# Editing a minibinder against a polyketide cyclase/dehydrase

The starting design is a helical minibinder of 67 residues that rests its first helix and nearby loops against a largely hydrophobic patch on the target, a polyketide cyclase/dehydrase. All structures and binding effects described here come from computation, and none has been measured.

Target sequence: MAGTTVVERTERIAATPEELQRRLADLPGWIDWSPWEGLDPDLHREYSGEPGTVGSSYAWSGNRKAGAGRMEVTAVDPDGVGIALDFTKPFRSTNAIRFVLTPEGDGTRVIWRMEGPRTLMTRLFNVEKLVGPDFEKGLRQLKQVVEG

Starting design: SENYSDDEFQEAADVYFDQAEALIKGEKDDSPNAVKSLEALLRAVNKLFANRPEFLAEFERRLAALQ

A model of the two together, with the target as the first chain:
Amino acid sequence: MAGTTVVERTERIAATPEELQRRLADLPGWIDWSPWEGLDPDLHREYSGEPGTVGSSYAWSGNRKAGAGRMEVTAVDPDGVGIALDFTKPFRSTNAIRFVLTPEGDGTRVIWRMEGPRTLMTRLFNVEKLVGPDFEKGLRQLKQVVEG
Amino acid sequence: SENYSDDEFQEAADVYFDQAEALIKGEKDDSPNAVKSLEALLRAVNKLFANRPEFLAEFERRLAALQ
Repeated sequence: MAGTTVVERTERIAATPEELQRRLADLPGWIDWSPWEGLDPDLHREYSGEPGTVGSSYAWSGNRKAGAGRMEVTAVDPDGVGIALDFTKPFRSTNAIRFVLTPEGDGTRVIWRMEGPRTLMTRLFNVEKLVGPDFEKGLRQLKQVVEG
Repeated sequence: SENYSDDEFQEAADVYFDQAEALIKGEKDDSPNAVKSLEALLRAVNKLFANRPEFLAEFERRLAALQ
């Protein structure tokens, strides 16, 4: 039986789904809120494609803490943003990210969900313990940027 | 129990070896998935390869070559 690793975190942000969609699909703009910023002062970054559109991408390579990987926007629609997230260091993993944007009162409920195949490496390193706190931090920082 | 491929075991071995090399050389590694001591790393490796003596033997050979 093939298993799936799932990490999911939620935050309410006082902004429209449309504004959040634009920010989430804008990969260069992640530098303002991403939980992974600041891990390597010499991080190598490469951006491709038109920010905010399907097919736009971001690749990074850094120190042991920052690792290496790539993101590509796979969907931009009224209720969310899809992103392929592939790591190559410290170990290879393939993941699908979905941000789900649901109106809630005068704000938006944002779900940051990641799914990927369960592998030996994901079991050895307990991906939820590794990644979940990052999602919480990232959502809090996104909230601060948008609401502040 | 679950079966993992030789490629998966080899990837795990390579990751642990990279961490072992950093520990032996005294390199700082504060990544969230870093093992904090060579002793803890060797316990994890022995457990991982408990039924795979060929991977354990090769890991130990590679580690000895760092001396």

The binder's Y4, E8, F9 and L48 gather around L120, on a target helix. Binder E11 and V15 lie against target F91 and M121, while binder loop residues P32 and N33 reach target L130. The binder's E27 and D30 form salt bridges with target R64 and K65, respectively.

Each variant edits the parent sequence, meaning the best binder so far, and its edits are carried forward only if it scores above that sequence.

## E8I and D30E

Q: E8, in helix 1, leans on target L120, and loop residue D30 pairs with target K65. What happens when they become isoleucine and glutamate?

A: Predicted affinity is lower. The variant has no reliable placement on the target, so contacts cannot show whether the branched isoleucine or the longer acid is responsible.

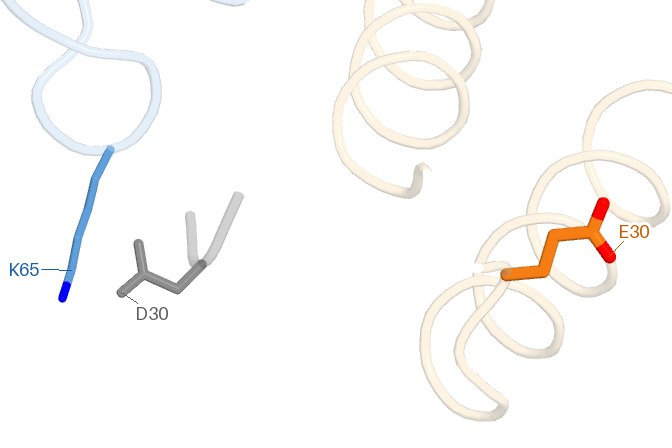
D30E near target K65, overlaid on the earlier pose, with the old side chain gray, the new one orange and the target blue. The close-ups each come from a single predicted structure, whose polar contacts are dashed; some don't hold up in repeat predictions, and the text doesn't count them.

## Y4W

Q: Loop residue Y4 touches target L120 and hydrogen-bonds to target R123. How does tryptophan compare?

A: It is predicted to weaken binding, and the bound arrangement becomes uncertain. The larger double ring may fit this spot poorly.

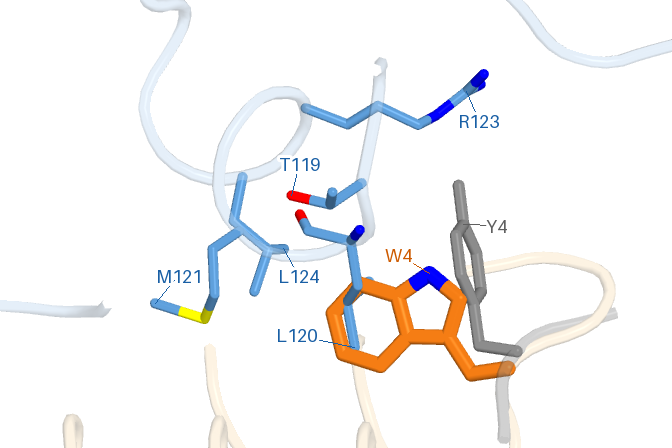
Y4W laid onto the earlier pose, near target T119, L120 and R123.

## V15L and A22E

Q: In helix 1, V15 sits against target F91, M121 and F125, while A22 grazes target R64. What do leucine at 15 and glutamate at 22 do together?

A: The variant scores below the parent sequence and gives no dependable pose. Leucine's shape or the added charge could be the cause, but the pair does not separate them.

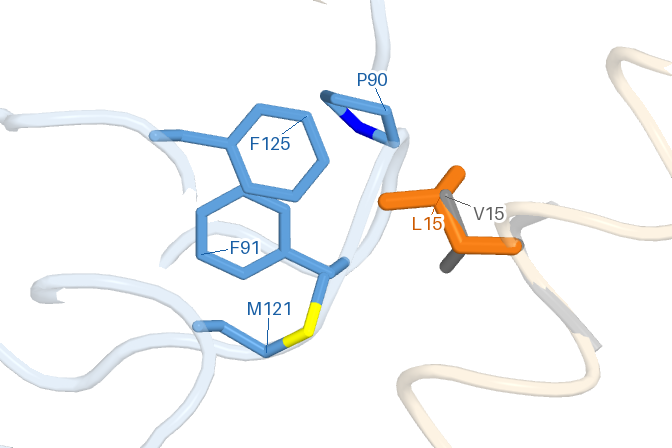
V15L among target P90, F91, M121 and F125.

## D29P and L48K

Q: Loop residue D29 brushes target R64, and L48, in helix 2, meets target L120 and L124. What if they become proline and lysine?

A: Predicted affinity decreases, with no trustworthy complex to inspect. A charge beside the target's leucines is plausibly costly, and proline may also constrain the binder's loop.

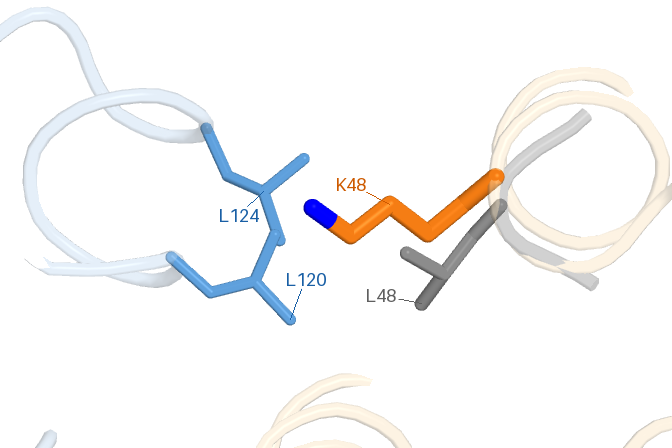
L48K superimposed on the earlier pose, beside target L120 and L124.

## F9Y

Q: F9, in helix 1, rests on target L120. What is the effect of adding a hydroxyl to its ring?

A: Predicted affinity is about the same, and the edit is not kept. Y9 still meets target L120, and binder E2 gains contact with target R123. The ring probably does the same job in both residues.

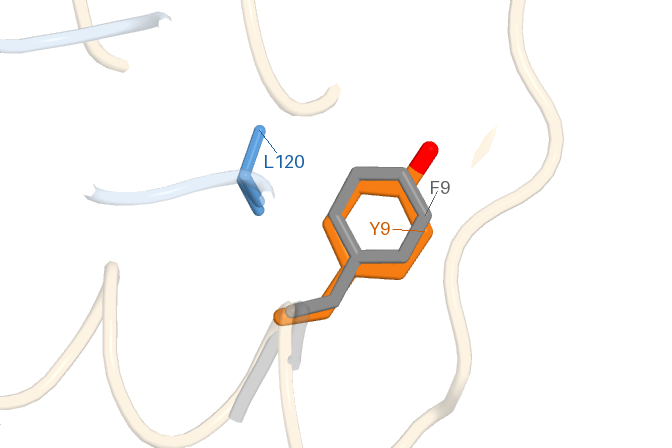
F9Y next to target L120.

## A12Y

Q: A12, in helix 1, makes only light contact with target L120, M121 and L124. How does tyrosine fare there?

A: The edit is predicted to impair binding, and no clear pose emerges. There may be too little room between binder and target for a ring.

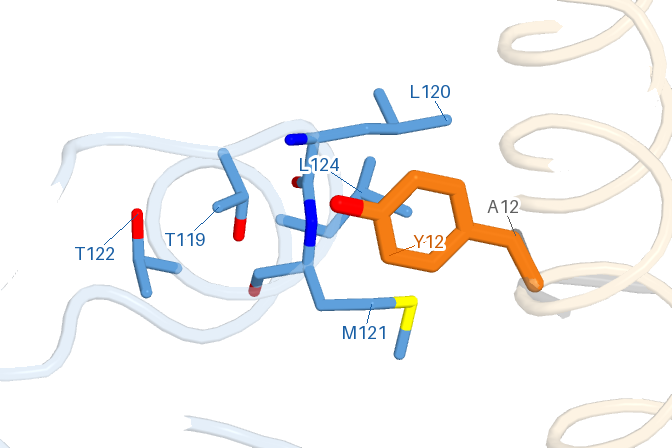
A12Y placed on the earlier pose, near target L120, M121 and L124.

## V15D and N33F

Q: V15 faces target F91, M121 and F125, and loop residue N33 touches target F125 and L130. What follows from aspartate at 15 and phenylalanine at 33?

A: Predicted affinity is lower, and the binder's position is unresolved. Burying an acid among hydrophobic side chains is a likely penalty, though the phenylalanine's own effect is unknown.

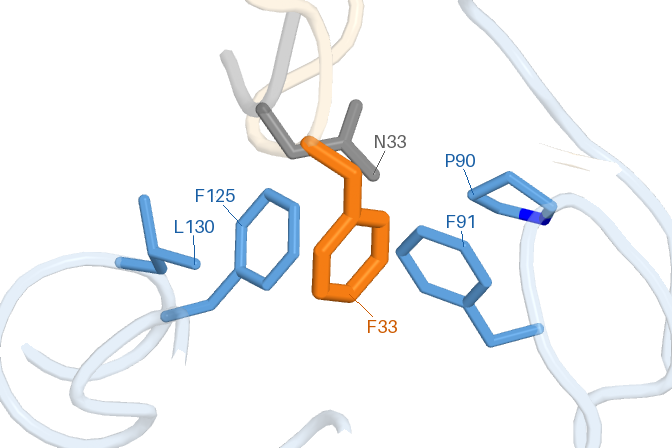
N33F with target P90, F91, F125 and L130.

## D29F and D30E

Q: In the binder's loop, D29 skims target R64 and D30 forms a salt bridge with target K65. What do phenylalanine and glutamate do in their places?

A: Together they are predicted to weaken binding. The variant cannot be placed reliably, so contacts offer no explanation. Both variants containing D30E score below the parent sequence, but neither isolates it.

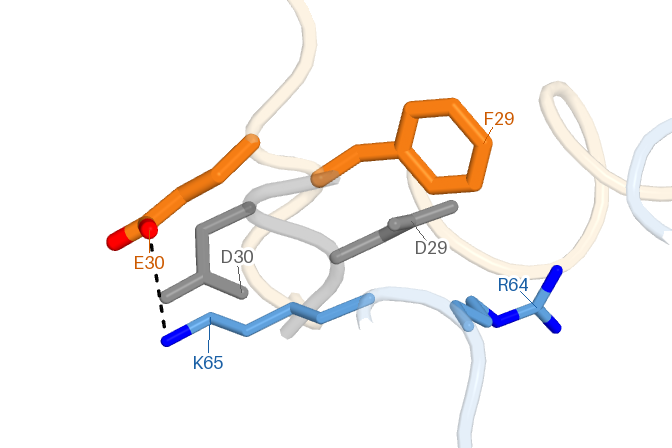
D29F and D30E near target R64 and K65.

## Y4V and N33I

Q: Y4 contacts target L120 and R123, while N33 lies against target F125 and L130. What happens with valine and isoleucine at these loop positions?

A: Predicted affinity increases, and both edits enter the parent sequence. V4 retains target L120 but loses the hydrogen bond to R123, and I33 meets target P90, F91 and F125. Binder E27 loses its salt bridge to target R64, and binder P32 its close contact with target L130. Isoleucine may suit the aromatic patch better than a polar amide does, although neither edit is tested alone.

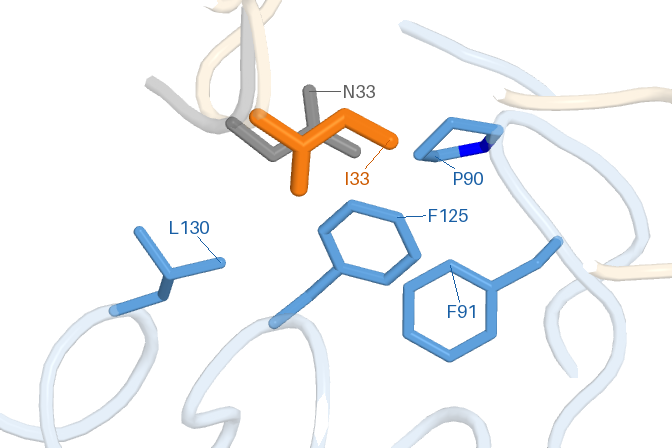
N33I beside target P90, F91, F125 and L130.

## P32Y

Q: Loop residue P32 now only brushes target R64, K65 and L130. How does tyrosine compare?

A: It scores below the parent sequence. Y32 makes just glancing contact with target W36, L39, K65, L130 and D134. Binder E11 slips off target M121, and binder D18 loses a salt bridge to target R64. Proline's rigidity may help position the binder.

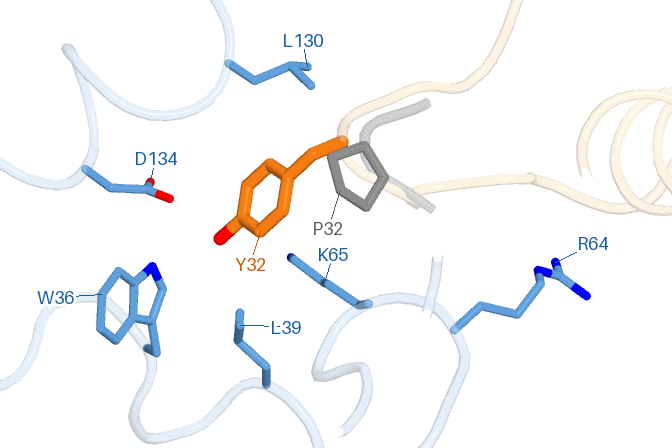
P32Y with target W36, L39, R64, K65, L130 and D134.

## V4Y and L48V

Q: V4 touches target L120, and L48 touches target L120 and L124. What comes of restoring tyrosine at 4 while shortening 48 to valine?

A: The pair is predicted to strengthen binding and is carried forward. Y4 lies on target T119 and L120 and regains its hydrogen bond to R123. V48 keeps only target L124, and binder E11 now rests against target R92. The tyrosine's wider reach is a plausible reason, but valine's share is unknown.

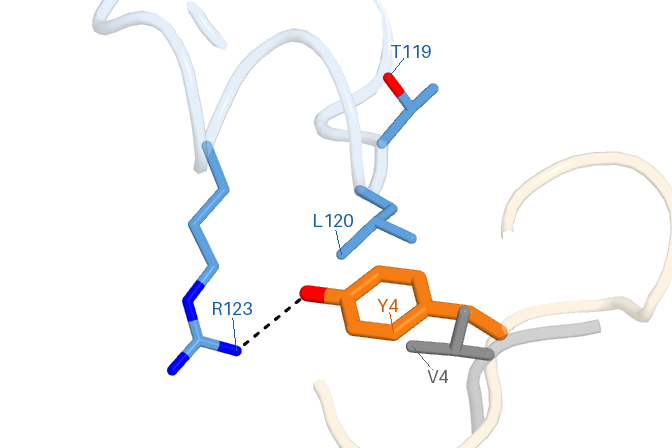
V4Y alongside target T119, L120 and R123.

## E11N

Q: E11, in helix 1, touches target R92 and M121 and hydrogen-bonds to the R92 backbone. What does the shorter, neutral asparagine do?

A: Predicted affinity is higher, so N11 joins the parent sequence. It keeps the same contacts, while binder D7 gains a salt bridge to target R92, and binder Y4 and V15 settle against target R123 and F91, respectively. Binder E8 and Y16 lose their respective packing with target L120 and F125. The shorter side chain may let the helix seat more favorably.

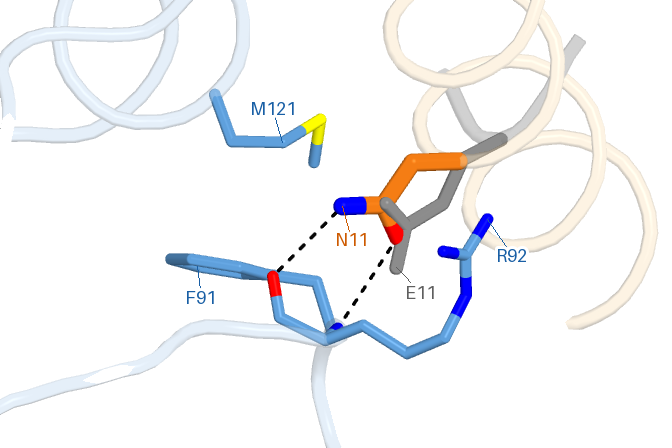
E11N near target F91, R92 and M121.

## E8W

Q: E8 now hydrogen-bonds to the backbone of target L120. What if it becomes tryptophan?

A: Predicted affinity decreases sharply, and no credible pose remains. Tryptophan probably cannot reproduce the hydrogen bond and may crowd the target helix.

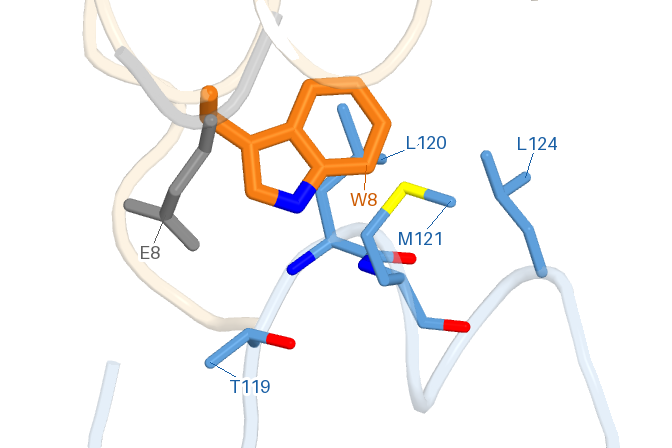
E8W overlaid on the earlier pose, near target T119, L120, M121 and L124.

## D7E

Q: D7, in helix 1, forms a salt bridge with target R92. How does an acid one carbon longer fare?

A: It scores far below the parent sequence. E7 finds no lasting contact, and binder N11 loses both its hydrogen bond and its packing with target R92. Since the charge is unchanged, side-chain length appears to matter here.

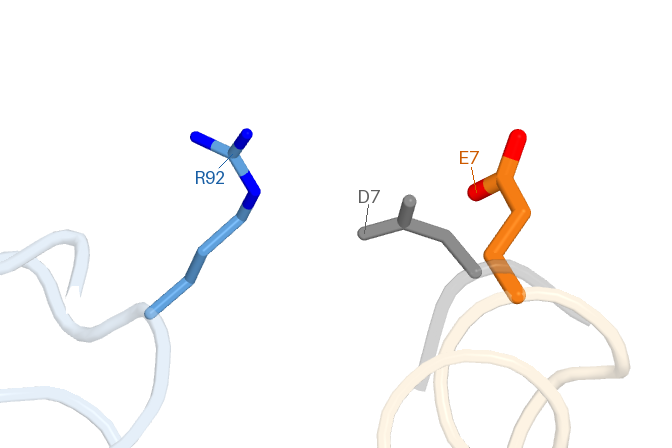
D7E with target R92.

## Y4R and Q19K

Q: Y4 lies across target T119, L120 and R123, and Q19, in helix 1, grazes target R64. What do arginine at 4 and lysine at 19 bring?

A: Predicted affinity is much lower, with no well-defined complex. Each edit puts a positive charge near a target arginine, so repulsion at either site is plausible.

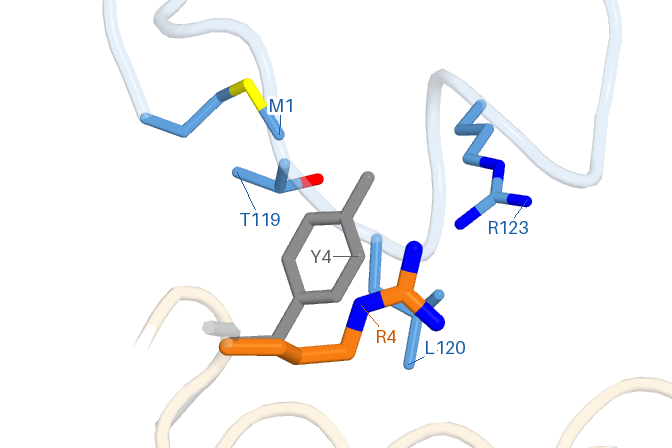
Y4R laid onto the earlier pose, near target T119, L120 and R123.

## V15F

Q: V15 now contacts target F91 and M121. What does phenylalanine do in its place?

A: It is predicted to improve binding and is kept. F15 spans target P90, F91, M121 and F125. Binder D18 trades its salt bridge with target R64 for a backbone hydrogen bond and pairs with target K89. Binder A22 gains contact with target R64 as binder D29 loses it, and binder N11 leaves target M121. A flat ring probably covers this aromatic patch more fully than a branched side chain can.

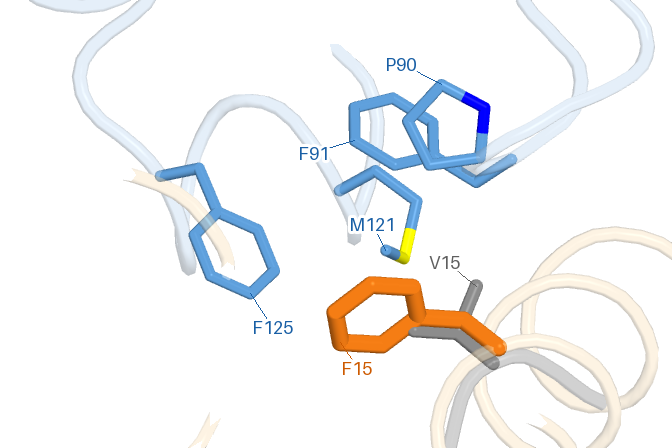
V15F among target P90, F91, M121 and F125.

## E2Q and N11W

Q: Loop residue E2 lightly touches target R123, while N11 rests on target R92 and hydrogen-bonds to its backbone. What happens with glutamine at 2 and tryptophan at 11?

A: The pair is predicted to weaken binding greatly. Neither new residue holds a stable contact, and the binder shifts. Binder D7 loses its bonds to target R92 and binder F15 leaves target P90, although binder D18 regains its salt bridge to target R64. Tryptophan's bulk is the likelier cause, but E2Q may contribute.

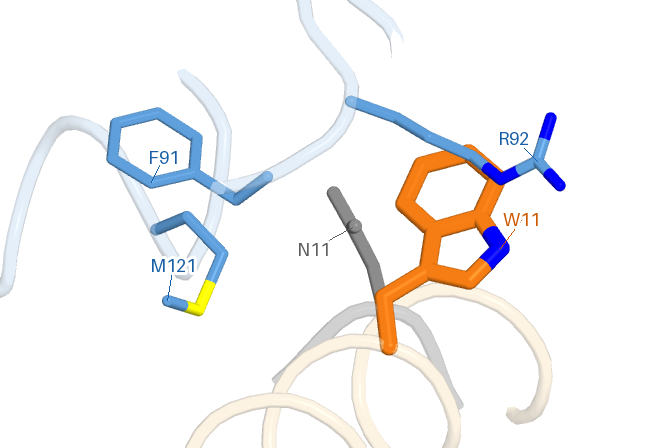
N11W with target F91, R92 and M121.

## Y16I

Q: Y16, in helix 1, just reaches target L124 and F125. How does isoleucine compare?

A: Predicted affinity decreases. I16 has no consistent target contact, and binder I33 loses target F91, though binder A12 gains target L120. The tyrosine may support neighboring binder residues despite its slight direct contact.

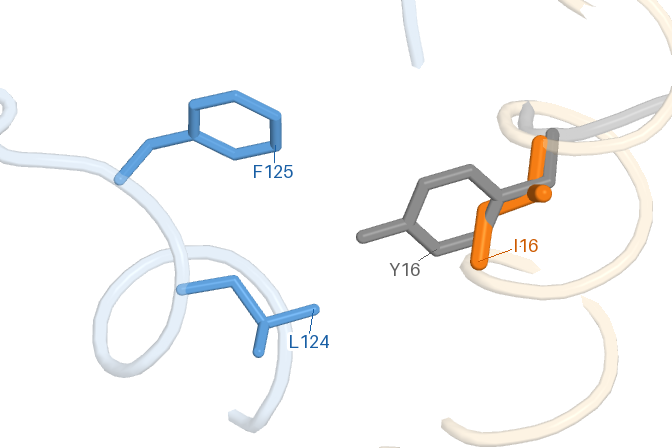
Y16I near target L124 and F125.

## The final design and what the target wants

The best design is the parent sequence established by V15F. It carries E11N, V15F, N33I and L48V, and its predicted affinity is far higher than that of the starting design.

Final design: SENYSDDEFQNAADFYFDQAEALIKGEKDDSPIAVKSLEALLRAVNKVFANRPEFLAEFERRLAALQ

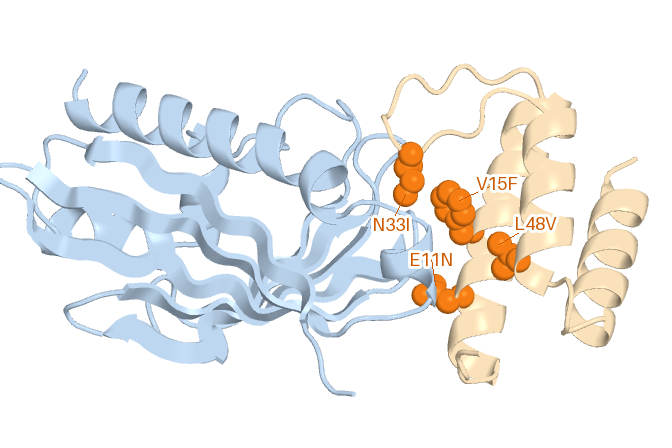
The final complex, with the target pale blue, the binder pale orange and side chains that differ from the start as orange spheres.

The predictions favor hydrophobic cover for target P90, F91 and F125, supplied by phenylalanine at binder position 15 and isoleucine at 33. Binder Y4 and F9 set rings against target L120, binder V48 meets target L124, and binder P32 meets target L130. The evidence for I33 and V48 comes only from paired edits.

Around this patch, the predictions favor polar side chains of the proper length: aspartate at 7 and asparagine at 11 for target R92, and glutamate at 8 for the backbone of target L120. Binder D18 and E27 add salt bridges to target K89 and R64, respectively.

They disfavor tryptophan at binder positions 4 and 8, tyrosine at 12 and 32, a longer acid at 7 and isoleucine at 16. Less directly, paired edits argue against bulk at 11, charge at the hydrophobic positions 15 and 48, and positive side chains near the target's arginines.